The target was a polyketide cyclase from Bacteroidota: MSSLKEKIDTLNSMIQQGAVLDAFEKFYAENVTMQENEDAPTVGKANNRVNEEAFVGGIVEFRKADIKNVIVSDNLTVVEWDFDFTHKDWGVRNYTQIAIQRWNDEGLIVNEKFYYNH

The starting design was a 64-residue minibinder: MSEAEQRLIRLKNNLAAAKEQLAEVRARMAANGDSEEDVDEERRVEFQIQFIEVRIGYVEKQLQ

Here is the predicted structure of the unmutated complex.
């Protein structure tokens, strides 16, 4: 079975290579909650799938998706991203993002929280 | 080889694989009917292809 480090490295690599929706299906639990900053979390894989599809479907230009740091401890992963893209609904987004994932014993993400300032 | 050139190669390989997957899922649907699982897979792969194409476009502009 792959380690948590191997799982997060695979997830991040898939994102960088454009397989965003397949990465979501592969690594996220059916009961996943995902939260942007301190906004209300989105509960459940189906609801989060809608958000993931809206993200991917609205990309106008994607200039940077660089990993600056990956930290793994117990069932927690933390990824520091440097993103630069334009979305049809959100405009220009150029920021450092911290993504924090909490994984269950089956190797699936049950909670993900993003911190960023745009 | 530069990082941008390496990234472009990986993106083009991923695009080719996604296009092959799309053809395969569409062949299954044509042969067996449109299961919910296959329709969902087709949609995800269509989004993936669109996303990869946008990324390729930007990286190609960097290399001009």
């Amino acid at each position: 079975m792959s380690s948590l480090k191997e799982k997060i490295d695979t997830l991040n690599s898939m994102i960088q290579q454009g397989a965003v929706l397949d990465a979501f299906e592969k690594f996220y639990a059916e009961n996943v909650t995902m939260q942007e900053n301190e906004d209300a979390p989105t509960v459940g894989k189906a609801n989060n799938r809608v958000n993931e599809e809206a993200f991917v479907g609205g990309i106008v230009e994607f200039r940077k998706a660089d990993i600056k740091n990956v930290i793994v401890s117990d069932n927690l992963t933390v990824v520091e991203w440097d993103f630069d893209f334009t979305h049809k609904d959100w405009g220009v987004r150029n920021y450092t993002q911290i993504a924090i994932q909490r994984w269950n014993d089956e190797g699936l993400i049950v909670n993900e929280k993003f911190y960023y300032n745009h | 080889m530069s990082e941008a050139e390496q990234r472009l190669i990986r993106l083009k390989n991923n695009l080719a694989a996604a296009k092959e997957q799309l053809a395969e899922v569409r062949a299954r649907m044509a042969a067996n009917g449109d299961s919910e699982e296959d329709v969902d897979e087709e949609r995800r792969v269509e989004f993936q292809i669109q996303f990869i194409e946008v990324r390729i476009g930007y990286v190609e502009k960097q290399l001009q």

The site comprised a largely nonpolar target patch, formed by G18, A19, V20, L21, V56, I59 and F62, bordered by acidic D22, E25, E53 and E61. The binder's second helix lay across it, centred on F51, while its first helix reached target Q17. All structures and binding effects here were computed, and would need experiments to confirm them. Each mutant was made from, and compared with, the best design so far, called the reference.

Y58H left the binder's predicted hold on the target looser. On the second helix, the tyrosine had rested against target E61, F62 and R63. The smaller histidine may have covered this strand less well, but the mutant could not be placed reliably.

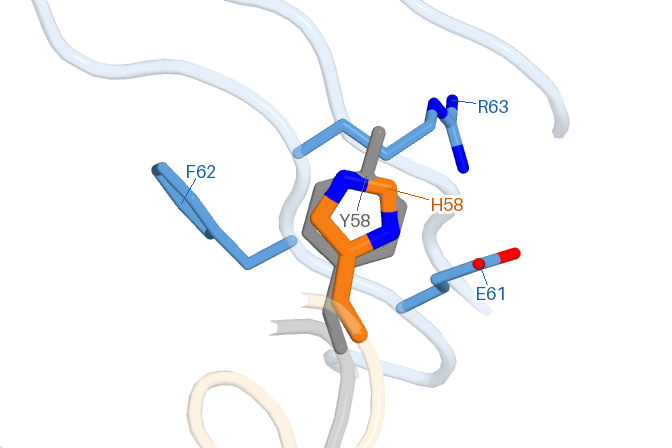
Y58H beside target E61, F62 and R63, with the old side chain gray, the new one orange and target residues blue. The close-ups each come from a single predicted structure, whose polar contacts are dashed; the text goes by what most predictions agree on, which may be fewer bonds.

R44L was a large regression in computed binding. The second-helix arginine had lain against target L21 and E25 and formed a salt bridge with D22. No dependable model emerged with leucine, whose lack of charge probably suited this acidic border poorly.

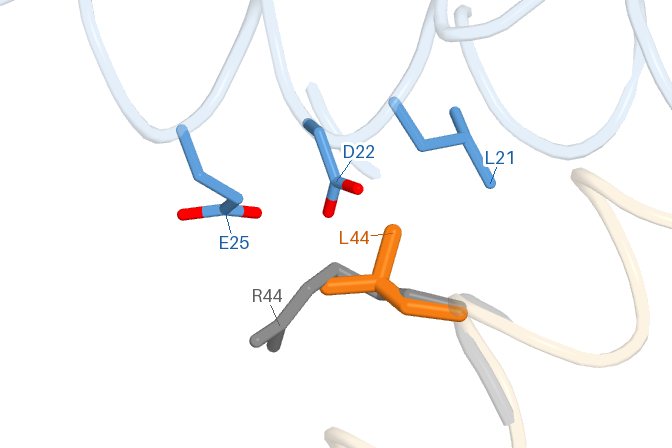
R44L, laid onto the earlier design's pose, with target L21, D22 and E25.

With F47R, affinity was expected to decrease. Midway along the second helix, the phenylalanine had covered target L21, E53 and G57. The mutant's binding geometry was uncertain, but burying a charge near that leucine may have cost more than pairing with the glutamate could repay.

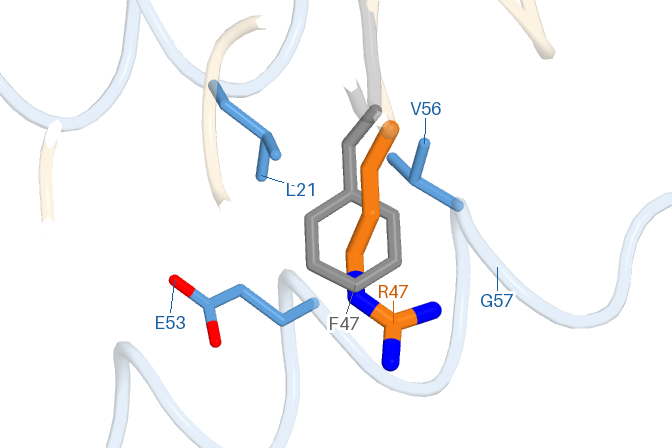
F47R with target L21, E53, V56 and G57.

I52Q loosened the modelled grip. The second-helix isoleucine had sat against target G18, where the absence of a side chain allows close approach. Flexible, polar glutamine plausibly made a poorer cover, although its contacts could not be established.

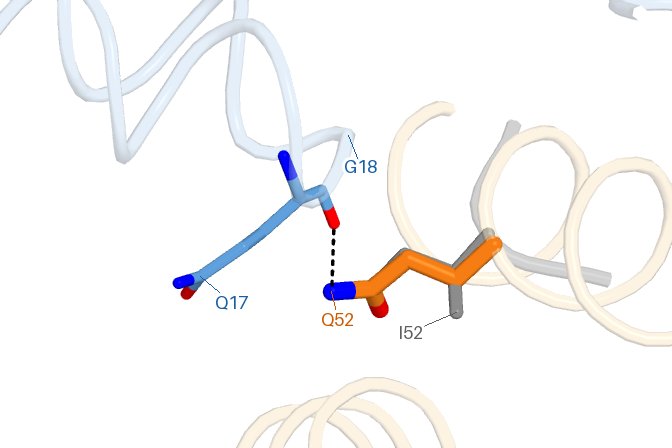
I52Q near target Q17 and G18.

Q48R improved on the reference in predicted binding. The glutamine, on the second helix, had touched target A19; arginine reached both G18 and A19 and formed a salt bridge with D22, against which binder R44 now also packed. Charge complementarity probably helped, and this mutant replaced the starting design as the reference.

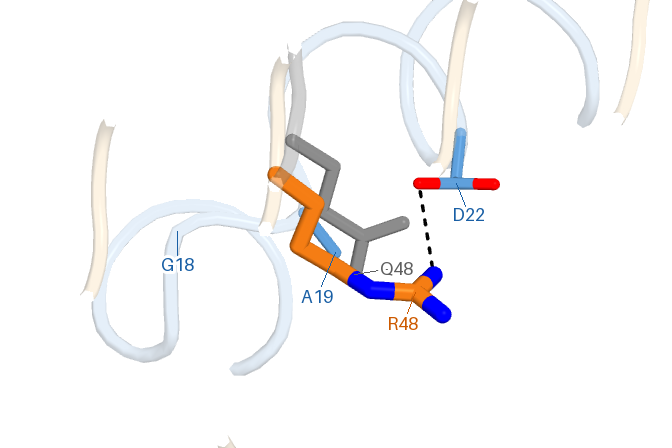
Q48R with target G18, A19 and D22.

With F47L/R48Q, predicted affinity increased. Leucine kept the ring's contacts with target L21 and E53 but gave up V56 and G57. The restored glutamine nestled against target A19, L21 and D22, hydrogen-bonding to the backbone of the latter two and to the D22 side chain. This mutant became the reference. It differed from the start only by F47L, so leucine was favored when Q48 was present, perhaps because it let the glutamine settle closer.

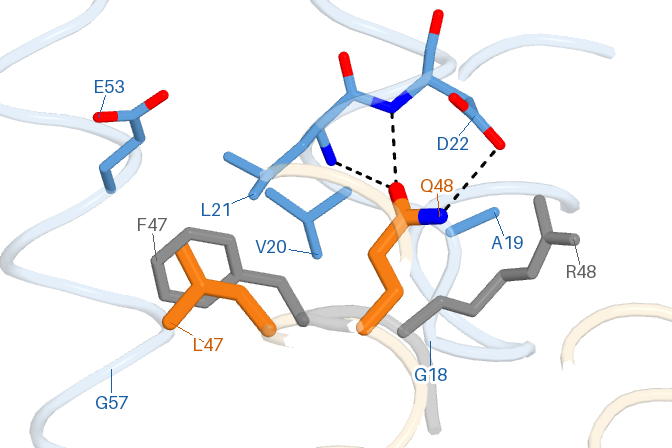
F47L/R48Q with target G18, A19, V20, L21, D22, E53 and G57.

Q48I left the computed hold far looser. Isoleucine's branched hydrocarbon could not reproduce the glutamine's hydrogen bonds to target L21 and D22. That was the likely cost, though no trustworthy arrangement of the complex was obtained.

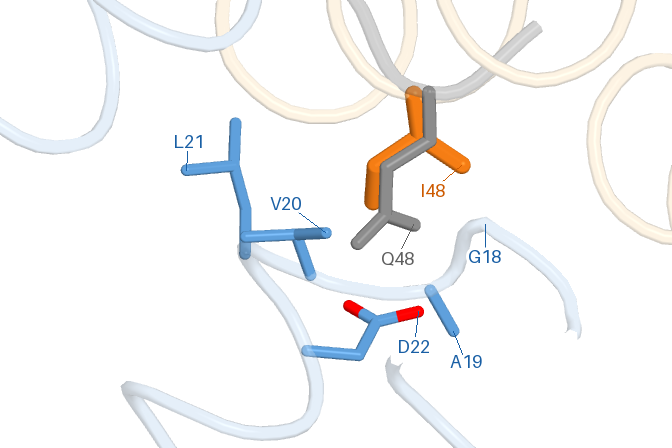
Q48I beside target residues G18 through D22.

R44K brought essentially no change in predicted binding. Lysine retained the contact with target L21 and the salt bridge to D22, while losing packing against D22 and E25. Set beside R44L, this suggested that positive charge mattered more than exact shape. The reference kept R44.

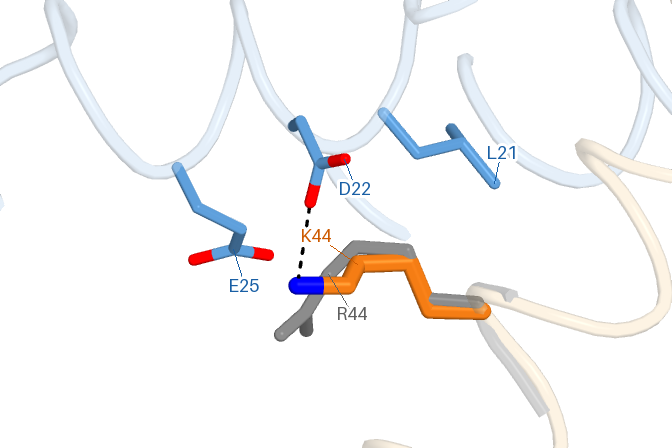
R44K with target L21, D22 and E25.

With R55D, affinity was expected to fall sharply. The second-helix arginine had hydrogen-bonded to the backbone of target Q16 and leaned on F62. The mutant's placement was unresolved, but a short carboxylate seemed ill suited to either a backbone carbonyl or an aromatic ring.

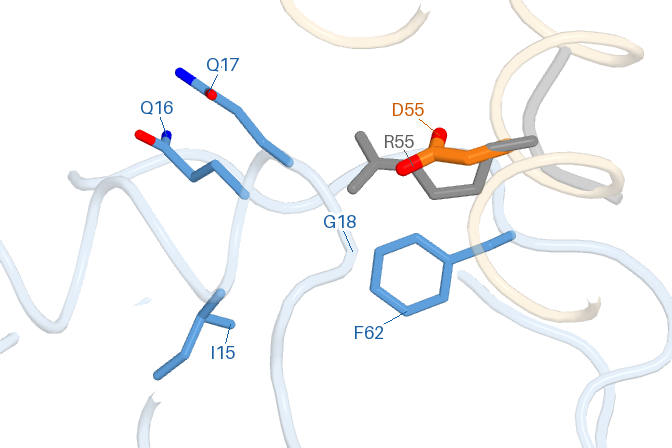
R55D with target I15, Q16, Q17, G18 and F62.

R55M tightened the predicted hold and was carried forward. Methionine gave up the hydrogen bond but lay against target Q17, G18 and F62. Binder L11 regained contact with target Q17, while binder R44 lost its packing on target D22. A long, flexible, uncharged side chain apparently fitted this surface better.

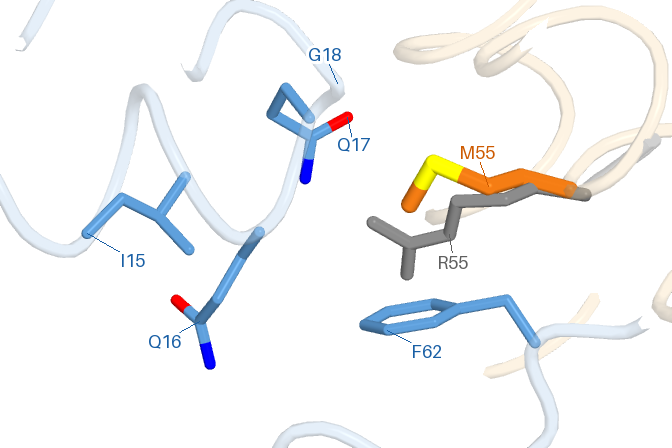
R55M with target I15, Q16, Q17, G18 and F62.

V54M was a large step back in computed binding. The second-helix valine had touched target E61, and methionine extended to I59 and V60 as well. However, binder R43 lost its packing on target E53, and binder Q50 its hydrogen bond to the target G57 backbone. The extra bulk may have displaced the helix.

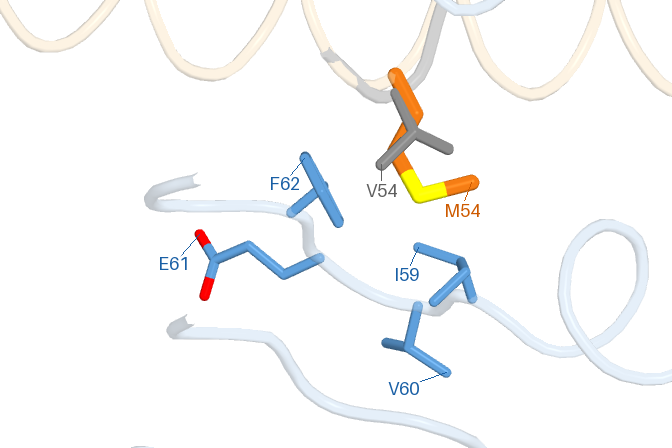
V54M beside target I59, V60, E61 and F62.

With Q48F, predicted affinity dropped steeply. The ring lay on target G18 and A19, without the hydrogen bonds to L21 and D22. Binder L11, F51 and I52 also lost contact with target Q17, V20 and G18, respectively. As with isoleucine, nonpolar bulk seemed a poor substitute for polar bonding.

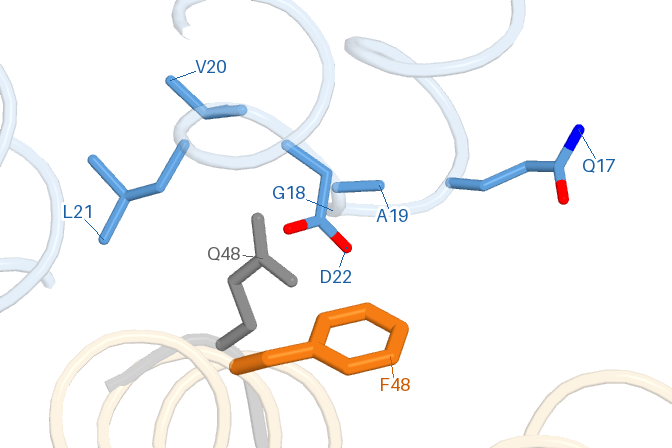
Q48F beside target residues Q17 through D22.

I52R slackened the modelled grip. Arginine kept the contact with target G18, added A19 and hydrogen-bonded to the Q17 backbone. Although binder R44 and V54 gained packing, binder M55 parted from target Q17 and G18, and binder Q50 lost its hydrogen bond. Arginine may have competed with methionine for the same surface.

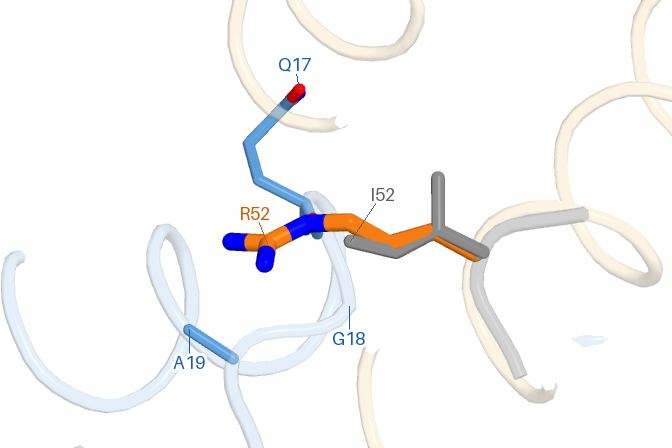
I52R with target Q17, G18 and A19.

L11Q fell far below the reference in predicted binding. On the first helix, packing against target Q17 gave way to a hydrogen bond with the Q16 backbone. Binder N14 now touched target Q17, but binder M55 withdrew from target Q17 and G18, and binder R43 stopped packing against target E53. Leucine may have supported the nonpolar fit around the methionine.

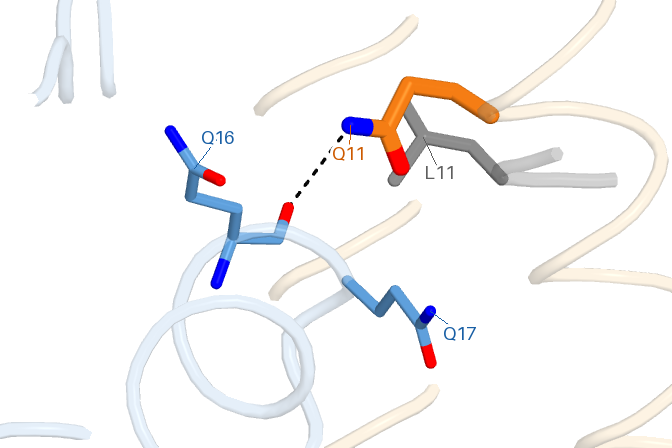
L11Q near target Q16 and Q17.

With R7E, affinity was expected to decline. The first-helix arginine had only grazed target Q17, and glutamate scarcely reached Q16 and Q17, so direct contacts explained little. Binder V54 and Y58 gained packing while R44 and M55 lost some, suggesting an indirect effect.

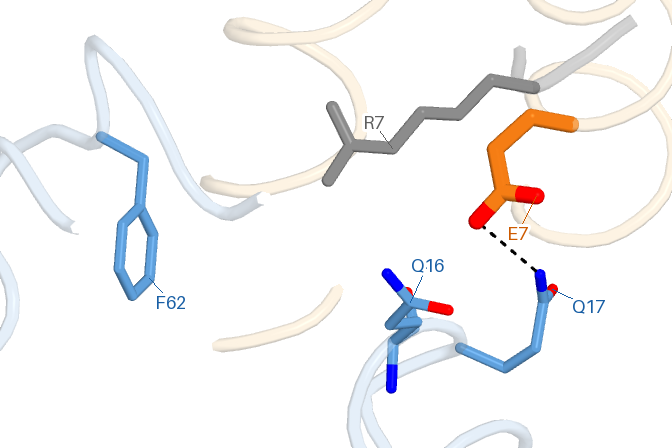
R7E with target Q16, Q17 and F62.

Q21Y left the computed hold weaker. This first-helix glutamine had merely brushed target D22, and tyrosine found no stable partner on the target. Binder R43, R44 and L47 lost contacts as N14 and V54 gained others, but the cause remained unclear.

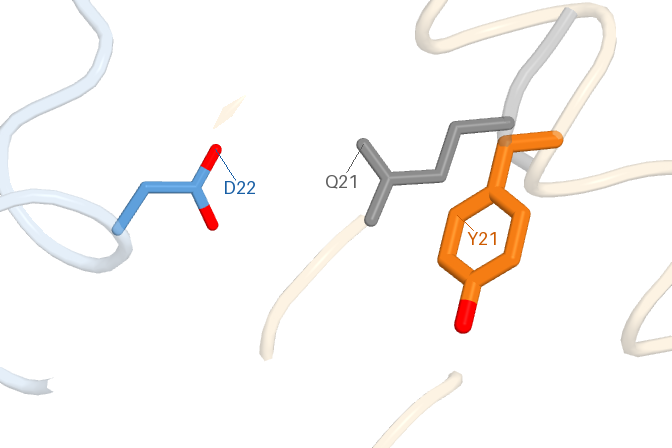
Q21Y with target D22.

D40I was an improvement in predicted binding and was retained. The second-helix aspartate had made no lasting contact, whereas isoleucine lay against target R49, and binder V54 additionally reached target V60. Packing along the arginine's aliphatic stem may have helped, as may removing a negative charge near an acidic site.

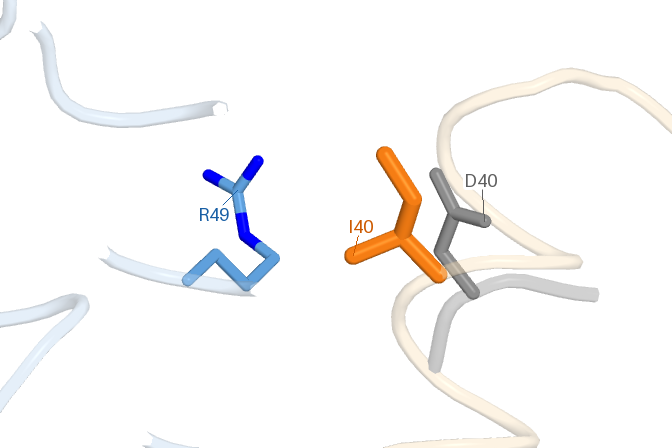
D40I beside target R49.

The best design overall, predicted to bind far better than the start, carried D40I/F47L/R55M: MSEAEQRLIRLKNNLAAAKEQLAEVRARMAANGDSEEDVIEERRVELQIQFIEVMIGYVEKQLQ

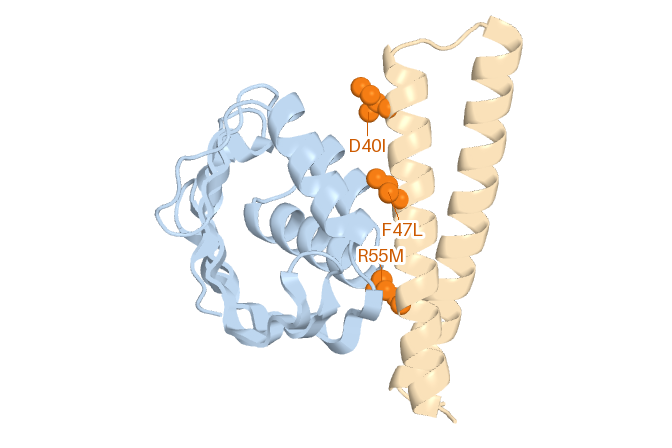
The final complex, with the target pale blue, the binder pale orange and side chains differing from the start as orange spheres.

The predictions favored an interface carried by the binder's second helix, with F51, never varied, on the nonpolar patch. Around it they preferred moderately sized hydrophobic side chains: L47, I52, a compact V54 and a flexible M55, supported by L11 from the first helix and flanked by I40 and aromatic Y58. Near target D22, they favored a positive charge at binder position 44 and a hydrogen-bonding glutamine at 48, paired with L47.

They disfavored nonpolar replacements at binder positions 44 and 48, polar or charged ones at 11, 47 and 52, acids at 7 and 55, added bulk at 21 and 54, and histidine at 58. New contacts often failed to improve predicted binding when they came at the expense of established ones elsewhere.